Scientist: The starting design is a nanobody against UreD, a urease accessory protein, from Streptomycetaceae.

Target: MSVTATARITAAADGRGSTSLPVLESEGPLAVRRTRSPDPARARVTVVGAMSAPLGGDRLAIEVGAGKGTRLTVDSAAATVALPGAGPDAGPAAYDVRLSVGEGAELHWLPEQLVSASGSALDLTTRAELADTARLVLREELILGRHGETTGRLSSRLTPVS

Starting nanobody: QVQLVESGGGLAQAGGSLRLSCAASGRVSEILNAAWFRQPPGKEREFVAAGNWENDFTYYADSVKGRFTISRDNAKNTVYLQMNSLKPEDTAVYYCAAVGVVLDDDDNIKPYWGQGTQVTVSS

Co-folded model of the target and the binder:
């Protein structure tokens, strides 16, 4: 019933001034796909996961590492919509975003909106580990709903570490 | 302009089957991910089924497991929901959503939504 899944993205310098993706691993509802970047020195990865994950009780994680001297953009194709779980023991969903940005590296983390739908509960944790000369652009848009009697529940924690 | 068009709904008897189709019109070359939702009368929209074909993963609401199957046919840019062993509680408007690659730009990946199709299951 509940899904546990971790997607993994690691960027590394290719020795020619570009960024390679030696790790690009999807799991479960989390699919990641290399997409074209307008800047040829930059790698781009798009999360193409379902607009129906996570369900309550799911434990999802995405690990993104931009290695030394790399440039990486991670975006998504659609909003992420947390939905209520079914069964009596469904707890809140967990979504762990784990970002690591190395020396001289640049990471753009630009997902579409995260929506906590009515009846859902979501624990979102974003941890960003930054080397001294690392650069990070992070945008998270969180929506709790605007109509009806109830909203979903969302707990969000962003932890930058240097 | 890309739209999703649902079809295949209608009236069914309990225990019967229906196959819903969700066809992408226009400039879609590949459907990567899709989901079906439904809105029963007087209730909020709920999740039914999803497919993530980038990693061959499908998942279902508990209420439909074993009875419903999501699939795709990329040659026809169509997502299906095969609904077997139908029950009156499956009565709802069914909506599809999909993420697909735009034909003019193989790396241009967009979400799309349908308008819904009615399914009514009589006892």
């Amino acid at each position: 019933m509940s899904v546990t899944a971790t997607a993994r993205i690691t960027a590394a310098a290719d020795g020619r001034g570009s960024t390679s993706l030696p790790v690009l691993e999807s799991e479960g509802p989390l699919a990641v796909r290399r997409t074209r970047s307008p800047d040829p020195a930059r790698a781009r990865v798009t999360v193409v996961g379902a607009m129906s994950a996570p369900l309550g009780g799911d434990r999802l994680a995405i690990e993104v590492g931009a290695g030394k001297g790399t440039r990486l953009t991670v975006d998504s194709a659609a909003a992420t919509v947390a939905l209520p779980g079914a069964g009596p023991d469904a707890g809140p969903a967990a979504y762990d975003v784990r970002l690591s940005v190395g020396e001289g590296a640049e990471l753009h983390w630009l997902p579409e909106q995260l929506v906590s739908a009515s009846g859902s509960a979501l624990d979102l944790t974003t941890r960003a580990e930054l080397a001294d000369t690392a650069r990070l652009v992070l945008r998270e848009e969180l929506i709790l709903g605007r109509h009806g009697e109830t909203t979903g529940r969302l707990s969000s924690r962003l932890t930058p570490v240097s | 302009q890309v739209q999703l068009v649902e079809s295949g709904g209608g009236l069914a008897q309990a225990g019967g089957s229906l196959r819903l189709s969700c066809a992408a019109s226009g400039r879609v070359s590949e459907i990567l991910n899709a989901a079906w939702f439904r809105q029963p009368p007087g209730k909020e929209r709920e999740f039914v089924a999803a497919g993530n074909w980038e990693n061959d993963f499908t998942y279902y609401a508990d209420s439909v497991k074993g009875r419903f199957t999501i699939s795709r046919d990329n040659a026809k840019n169509t997502v299906y929901l095969q609904m077997n062993s139908l029950k009156p509680e499956d009565t709802a408007v069914y909506y599809c959503a999909a993420v697909g690659v735009v034909l003019d730009d193989d790396d241009n990946i967009k979400p799309y939504w349908g308008q819904g199709t009615q399914v009514t299951v009589s006892s």

How does it sit?

Colleague: All structures and binding effects here are computed, not measured. With sequential numbering rather than an antibody scheme, CDR1 lies against the target's Arg33, Val48 and Gly49, while CDR2 covers the target loop from Ser26 to Pro29. In CDR3, Asp107 forms a salt bridge with target Arg36. The framework contributes too, with Phe37, Phe47 and Trp113 around the target's Met51, Ser52 and Leu55.

Scientist: What happens with alanine in place of Asn33, in the binder's CDR1?

Colleague: The mutant ranks far better and becomes the incumbent. Asn33 hydrogen-bonds to the target's Val48 backbone and touches Gly49. Alanine rests against target Ala50 instead, and binder Asn52 takes over the bond to Val48. Although binder Glu30 loses its salt bridge to target Arg33, a small side chain may let the surfaces fit more closely.

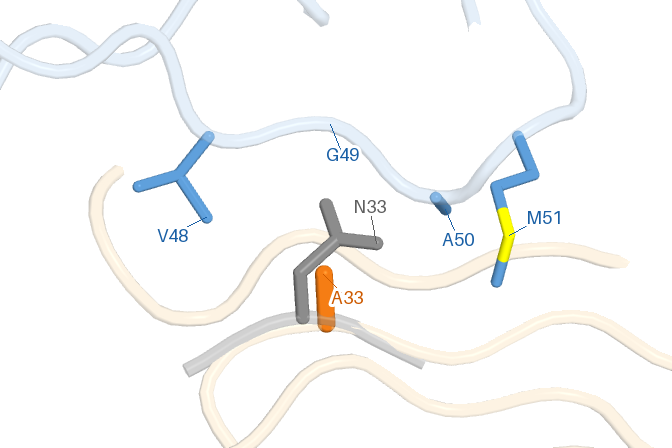
Alanine in place of Asn33 near target Val48 to Met51, with the old side chain gray, the new one orange and target residues blue. Here and below, any dashes link polar atoms that lie close in one sampled model; some don't hold up in repeat predictions, and the text doesn't count them.

Scientist: And aspartate in place of Val102, with tyrosine in place of Lys110?

Colleague: That is predicted to be very harmful. In the incumbent's CDR3, Val102 has no lasting target contact and Lys110 only grazes target Ala77. The mutant cannot be placed reliably, so contacts offer no explanation.

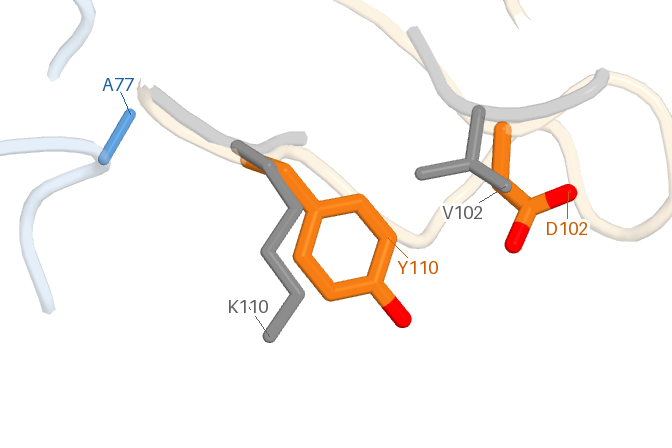
Tyrosine in place of Lys110 and aspartate in place of Val102, with target Ala77.

Scientist: What about alanine in place of Leu103 and glutamate in place of Asp106?

Colleague: The modelled interface improves, and both edits join Ala33 in the incumbent. Neither original CDR3 residue holds the target, nor does Ala103. The longer Glu106 just reaches target Arg33, and binder Tyr59 gains contact with target Ala53. Charge attraction may contribute, but neither edit is tested alone.

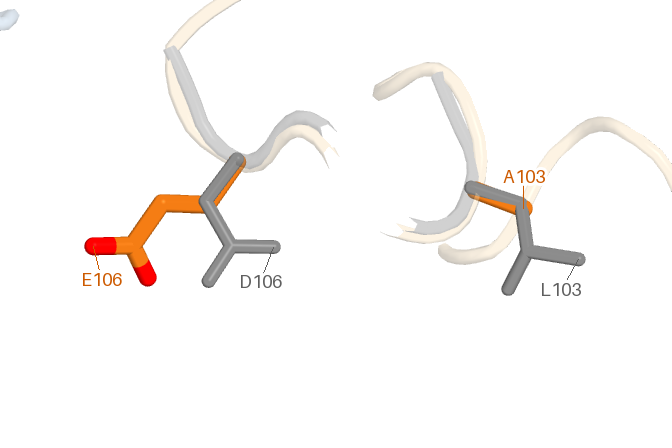
Glutamate in place of Asp106 and alanine in place of Leu103, with no target residue close enough to draw.

Scientist: How about glutamate in place of Ala34 and proline in place of Gly51?

Colleague: This mutant ranks far worse. Both original residues, in CDR1 and CDR2 respectively, brush target Ala50, and no dependable binding arrangement emerges afterward. Added bulk and charge, or proline's backbone constraint, could disturb the nanobody itself.

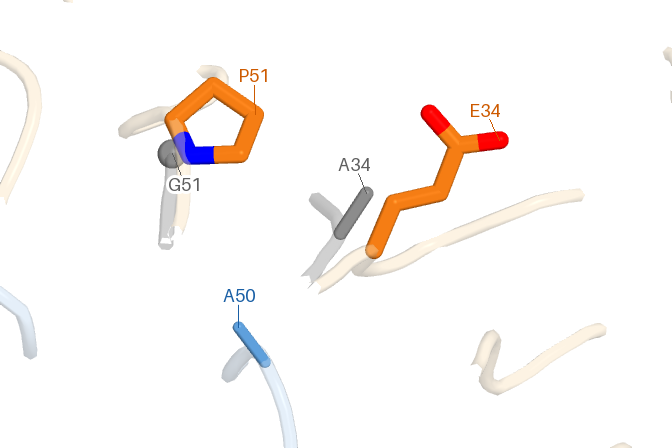
Glutamate in place of Ala34 and proline in place of Gly51, overlaid on the earlier design's pose beside target Ala50.

Scientist: Take isoleucine in place of Leu32 and histidine in place of Asn55.

Colleague: The pair is expected to hurt. Ile32 keeps leucine's contacts with target Arg33 and Val48. His55 keeps asparagine's hydrogen bond to the target's Gly28 backbone and also touches Ala31. Binder Asn52 loses its bond to target Pro29, but other contacts appear, so the cause is unclear.

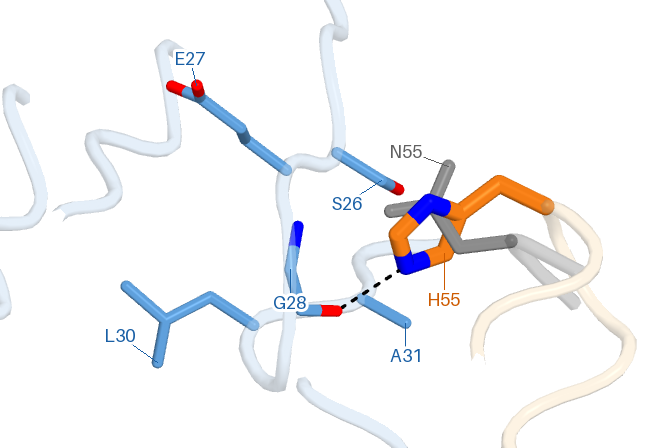
Histidine in place of Asn55, with target Ser26, Glu27, Gly28, Leu30 and Ala31.

Scientist: What of tryptophan in place of Ala33, with aspartate in place of Glu54?

Colleague: They are predicted to weaken binding greatly. Tryptophan trades target Ala50 for Gly49, Met51 and Ser52, and binder Asn52 loses its bond to target Val48. The shorter Asp54 keeps the salt bridge to target Arg33 but no longer lies snugly against it. Crowding by the large ring is plausible, though either edit could matter.

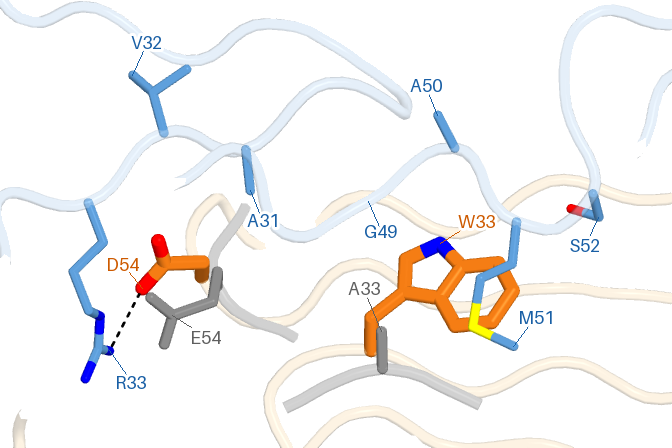
Tryptophan in place of Ala33 and aspartate in place of Glu54, near target Ala31 to Arg33 and Gly49 to Ser52.

Scientist: And valine in place of Ala34, with tryptophan in place of Ile109?

Colleague: The modelled interface deteriorates sharply. In the incumbent, Ala34 skims target Ala50 and CDR3's Ile109 leans on target Ala77. Both replacements are larger and might not fit, but the mutant's position is too uncertain to tell.

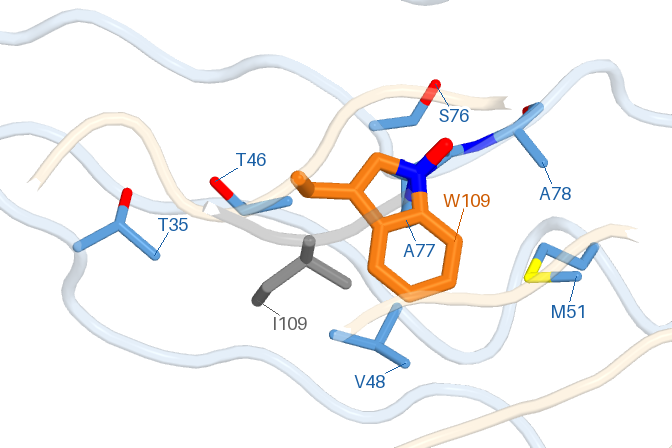
Tryptophan in place of Ile109, with target residues including Val48, Met51, Ala77 and Ala78.

Scientist: Suppose the binder has arginine in place of Glu30 and asparagine in place of Ala33.

Colleague: It ranks far worse. Glu30 has no stable contact in the incumbent, whereas Arg30 puts a positive charge near the target's Arg33, where repulsion is likely. Asn33 touches target Gly49 instead of Ala50, and binder Tyr59 loses its hydrogen bond to target Ser52.

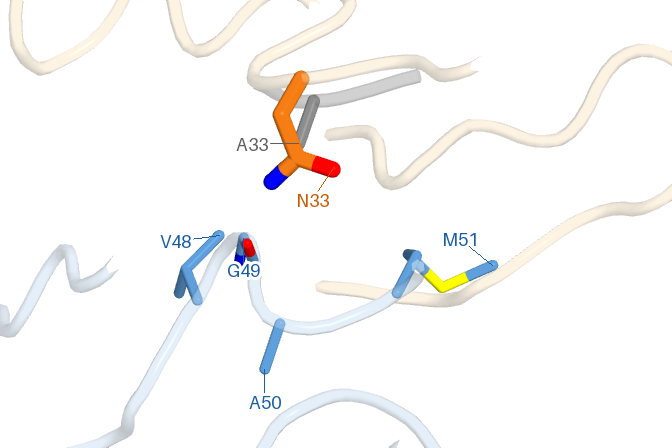
Asparagine in place of Ala33, with target Val48, Gly49, Ala50 and Met51.

Scientist: What if asparagine in place of Ala33 comes with leucine in place of Val102?

Colleague: That is expected to hurt badly. Neither residue at binder position 102 engages the target. Asn33 again swaps target Ala50 for Gly49, and binder Asn52 loses its bond to target Val48. Suspicion falls on the asparagine, although this pairing does not isolate it.

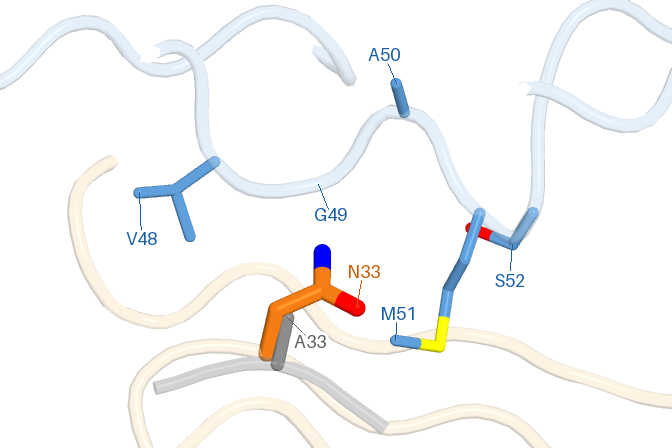
Asparagine in place of Ala33, beside the target stretch from Val48 to Ser52.

Scientist: How do isoleucine in place of Ala35 and asparagine in place of Tyr112 fare?

Colleague: They are predicted to be very harmful. Ala35, in CDR1, lightly touches target Ala50 and Ser52, and Tyr112, in CDR3, grazes target Met51. The mutant has no trustworthy placement, so crowding by isoleucine and loss of aromatic support remain guesses.

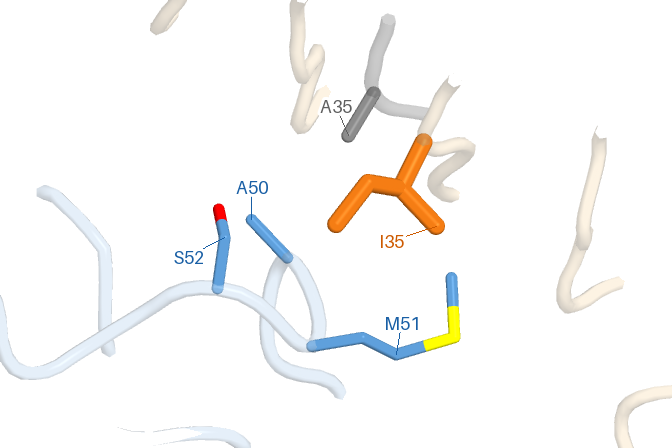
Isoleucine in place of Ala35, with target Ala50, Met51 and Ser52.

Scientist: What about valine in place of Phe57 and valine in place of Ala98?

Colleague: The mutant ranks worse. Phe57, in CDR2, spreads across target Val3, Gly28 and Pro29, whereas valine reaches only Gly28. In CDR3, Val98 loses alanine's faint contact with target Met51. The reduced cover over the proline may matter, though the two effects are not separated.

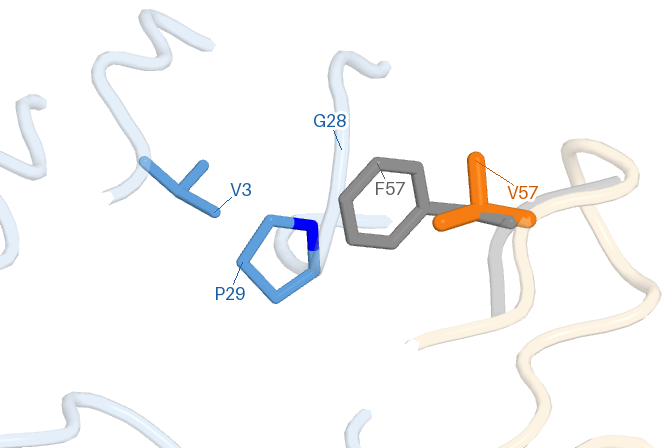
Valine in place of Phe57, with target Val3, Gly28 and Pro29.

Scientist: And lysine in place of Asn52, with glutamine in place of Asn55?

Colleague: The modelled interface deteriorates severely. Lys52 still hydrogen-bonds to the target's Pro29 backbone but loses the bond to Val48, and Gln55 loses the one to target Gly28. The short asparagines seem better spaced for this exposed backbone than longer side chains.

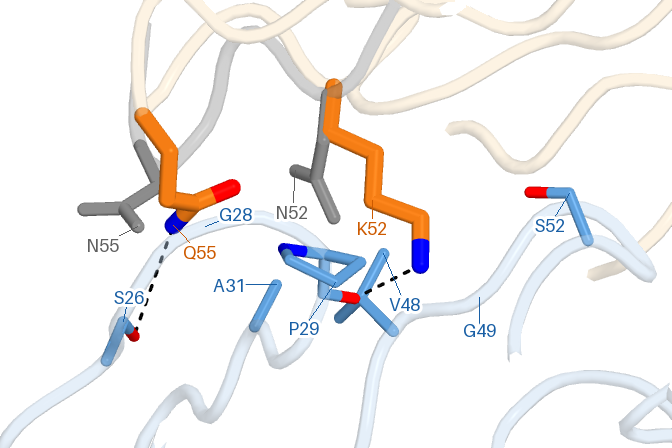
Lysine in place of Asn52 and glutamine in place of Asn55, with target residues including Gly28, Pro29 and Val48.

Scientist: Consider glutamate in place of Ala33 and proline in place of Asp107.

Colleague: Binding is predicted to weaken greatly. Glu33 gains a hydrogen bond to the target's Gly49 backbone, but brings a charge against the nonpolar Val48 and Met51. Pro107 only brushes target Arg44, giving up aspartate's contact with Thr35 and its salt bridge and backbone bond to Arg36. Either change could be costly.

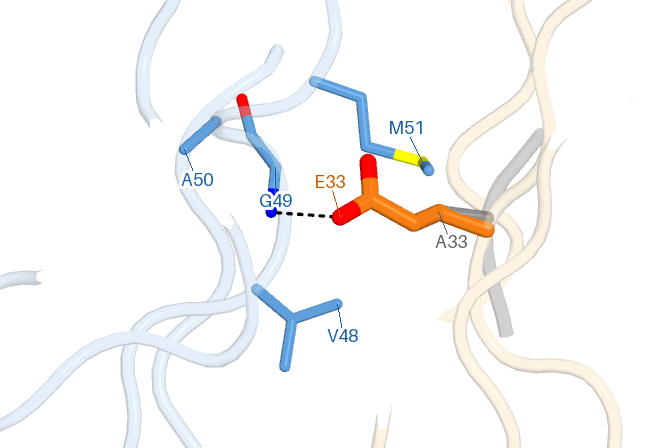
Glutamate in place of Ala33, with target Val48, Gly49, Ala50 and Met51.

Scientist: What does arginine in place of Phe57 do by itself?

Colleague: It ranks far worse. Arginine hardly reaches target Val3 and Gly28 and leaves Pro29, while nearby binder Asn55 slips off target Ser26 and Glu27. As with valine, this suggests the patch suits a broad, nonpolar ring.

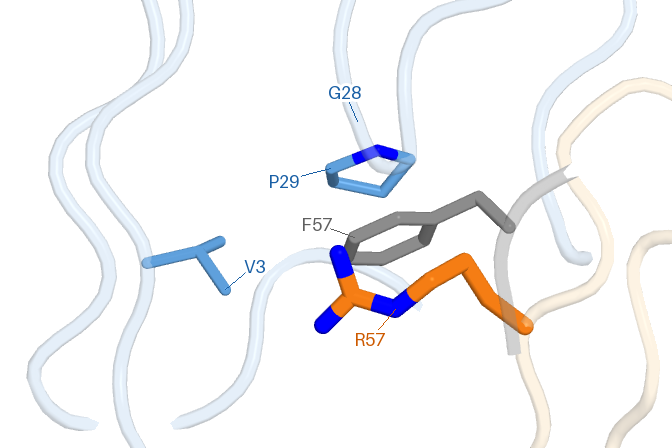
Arginine in place of Phe57, with target Val3, Gly28 and Pro29.

Scientist: And tyrosine in place of Ala34?

Colleague: It is expected to hurt considerably. Tyrosine loses alanine's light touch on target Ala50 and finds no steady partner. Binder Ala33 also leaves Ala50, and binder Asn52 loses its bond to target Pro29. Bulk here probably displaces neighbors, which also fits the glutamate and valine mutants.

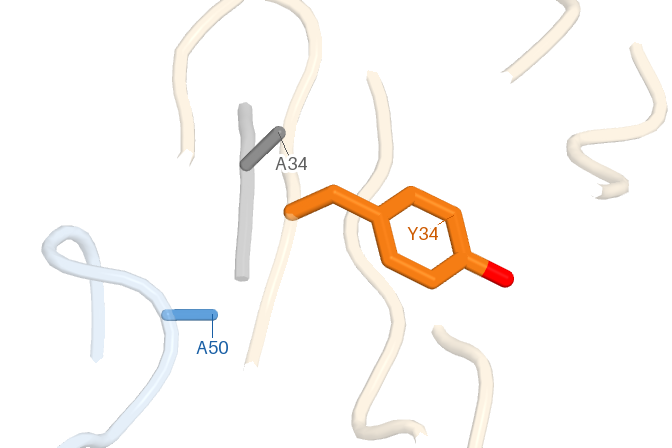
Tyrosine in place of Ala34, with target Ala50.

Scientist: How about serine in place of Glu106 and isoleucine in place of Pro111?

Colleague: The modelled interface deteriorates markedly. Serine loses the faint contact with target Arg33, while Ile111 keeps proline's contacts with target Met51 and Ala78. Binder Ala33 and Tyr59 also lose contacts. Proline may hold CDR3 in shape, but the local contacts explain little.

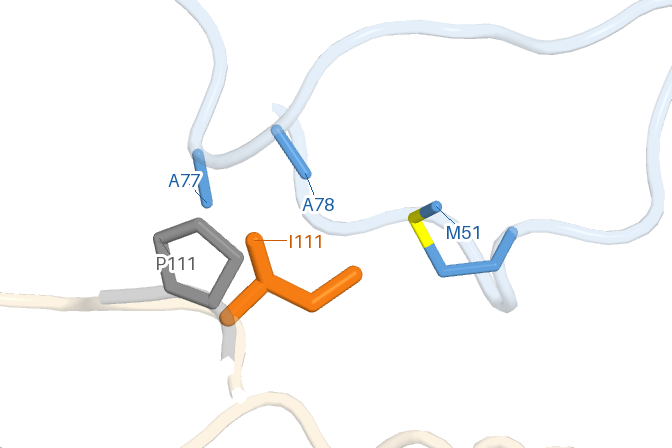
Isoleucine in place of Pro111, with target Met51, Ala77 and Ala78.

Scientist: What about asparagine in place of Ala33 alone?

Colleague: That ranks far worse. Asparagine regains its hydrogen bond to the target's Val48 backbone but gives up Ala50. Binder Asn52 switches its bond from target Pro29 to Gly28, and framework Glu44 and Phe47 lose target Ser118 and Leu83, respectively. The extra bulk apparently shifts the wider interface.

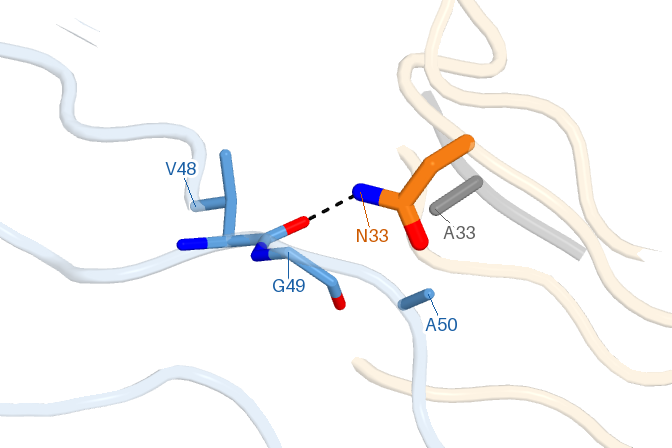
Asparagine in place of Ala33, with target Val48, Gly49 and Ala50.

Scientist: Which design is best overall?

Colleague: The incumbent, with alanine in place of Asn33, alanine in place of Leu103 and glutamate in place of Asp106. It ranks far better than the start, and its interface is predicted with confidence.

Final nanobody: QVQLVESGGGLAQAGGSLRLSCAASGRVSEILAAAWFRQPPGKEREFVAAGNWENDFTYYADSVKGRFTISRDNAKNTVYLQMNSLKPEDTAVYYCAAVGVVADDEDNIKPYWGQGTQVTVSS

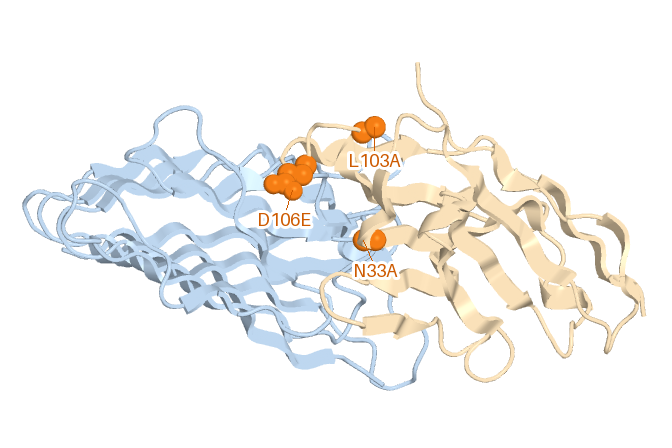
The whole final complex, with the target pale blue, the binder pale orange and side chains that differ from the start as orange spheres.

Scientist: So what does this target want from a binder?

Colleague: The predictions favor small side chains facing the target's Val48 to Ser52 stretch, with alanine at binder positions 33 and 34. They favor an aromatic ring at position 57, over target Val3 and Pro29. With evidence only from paired edits, they also favor short asparagines at 52 and 55 to bond with target backbone.

Acidic residues meet the target's arginines: binder Glu54 pairs with Arg33, and binder Asp105 and Asp107 with Arg36. The binder's Leu32, Phe37, Phe47, Tyr59, Ile109, Pro111 and Trp113 supply largely nonpolar contact, though none is tested alone.

The clearest things to avoid are bulk at binder positions 33 and 34 and loss of the ring at 57. Positive charge near target Arg33 and removal of binder Asp107 also look risky. In these predictions, an added hydrogen bond is a poor trade if it disturbs the surrounding fit.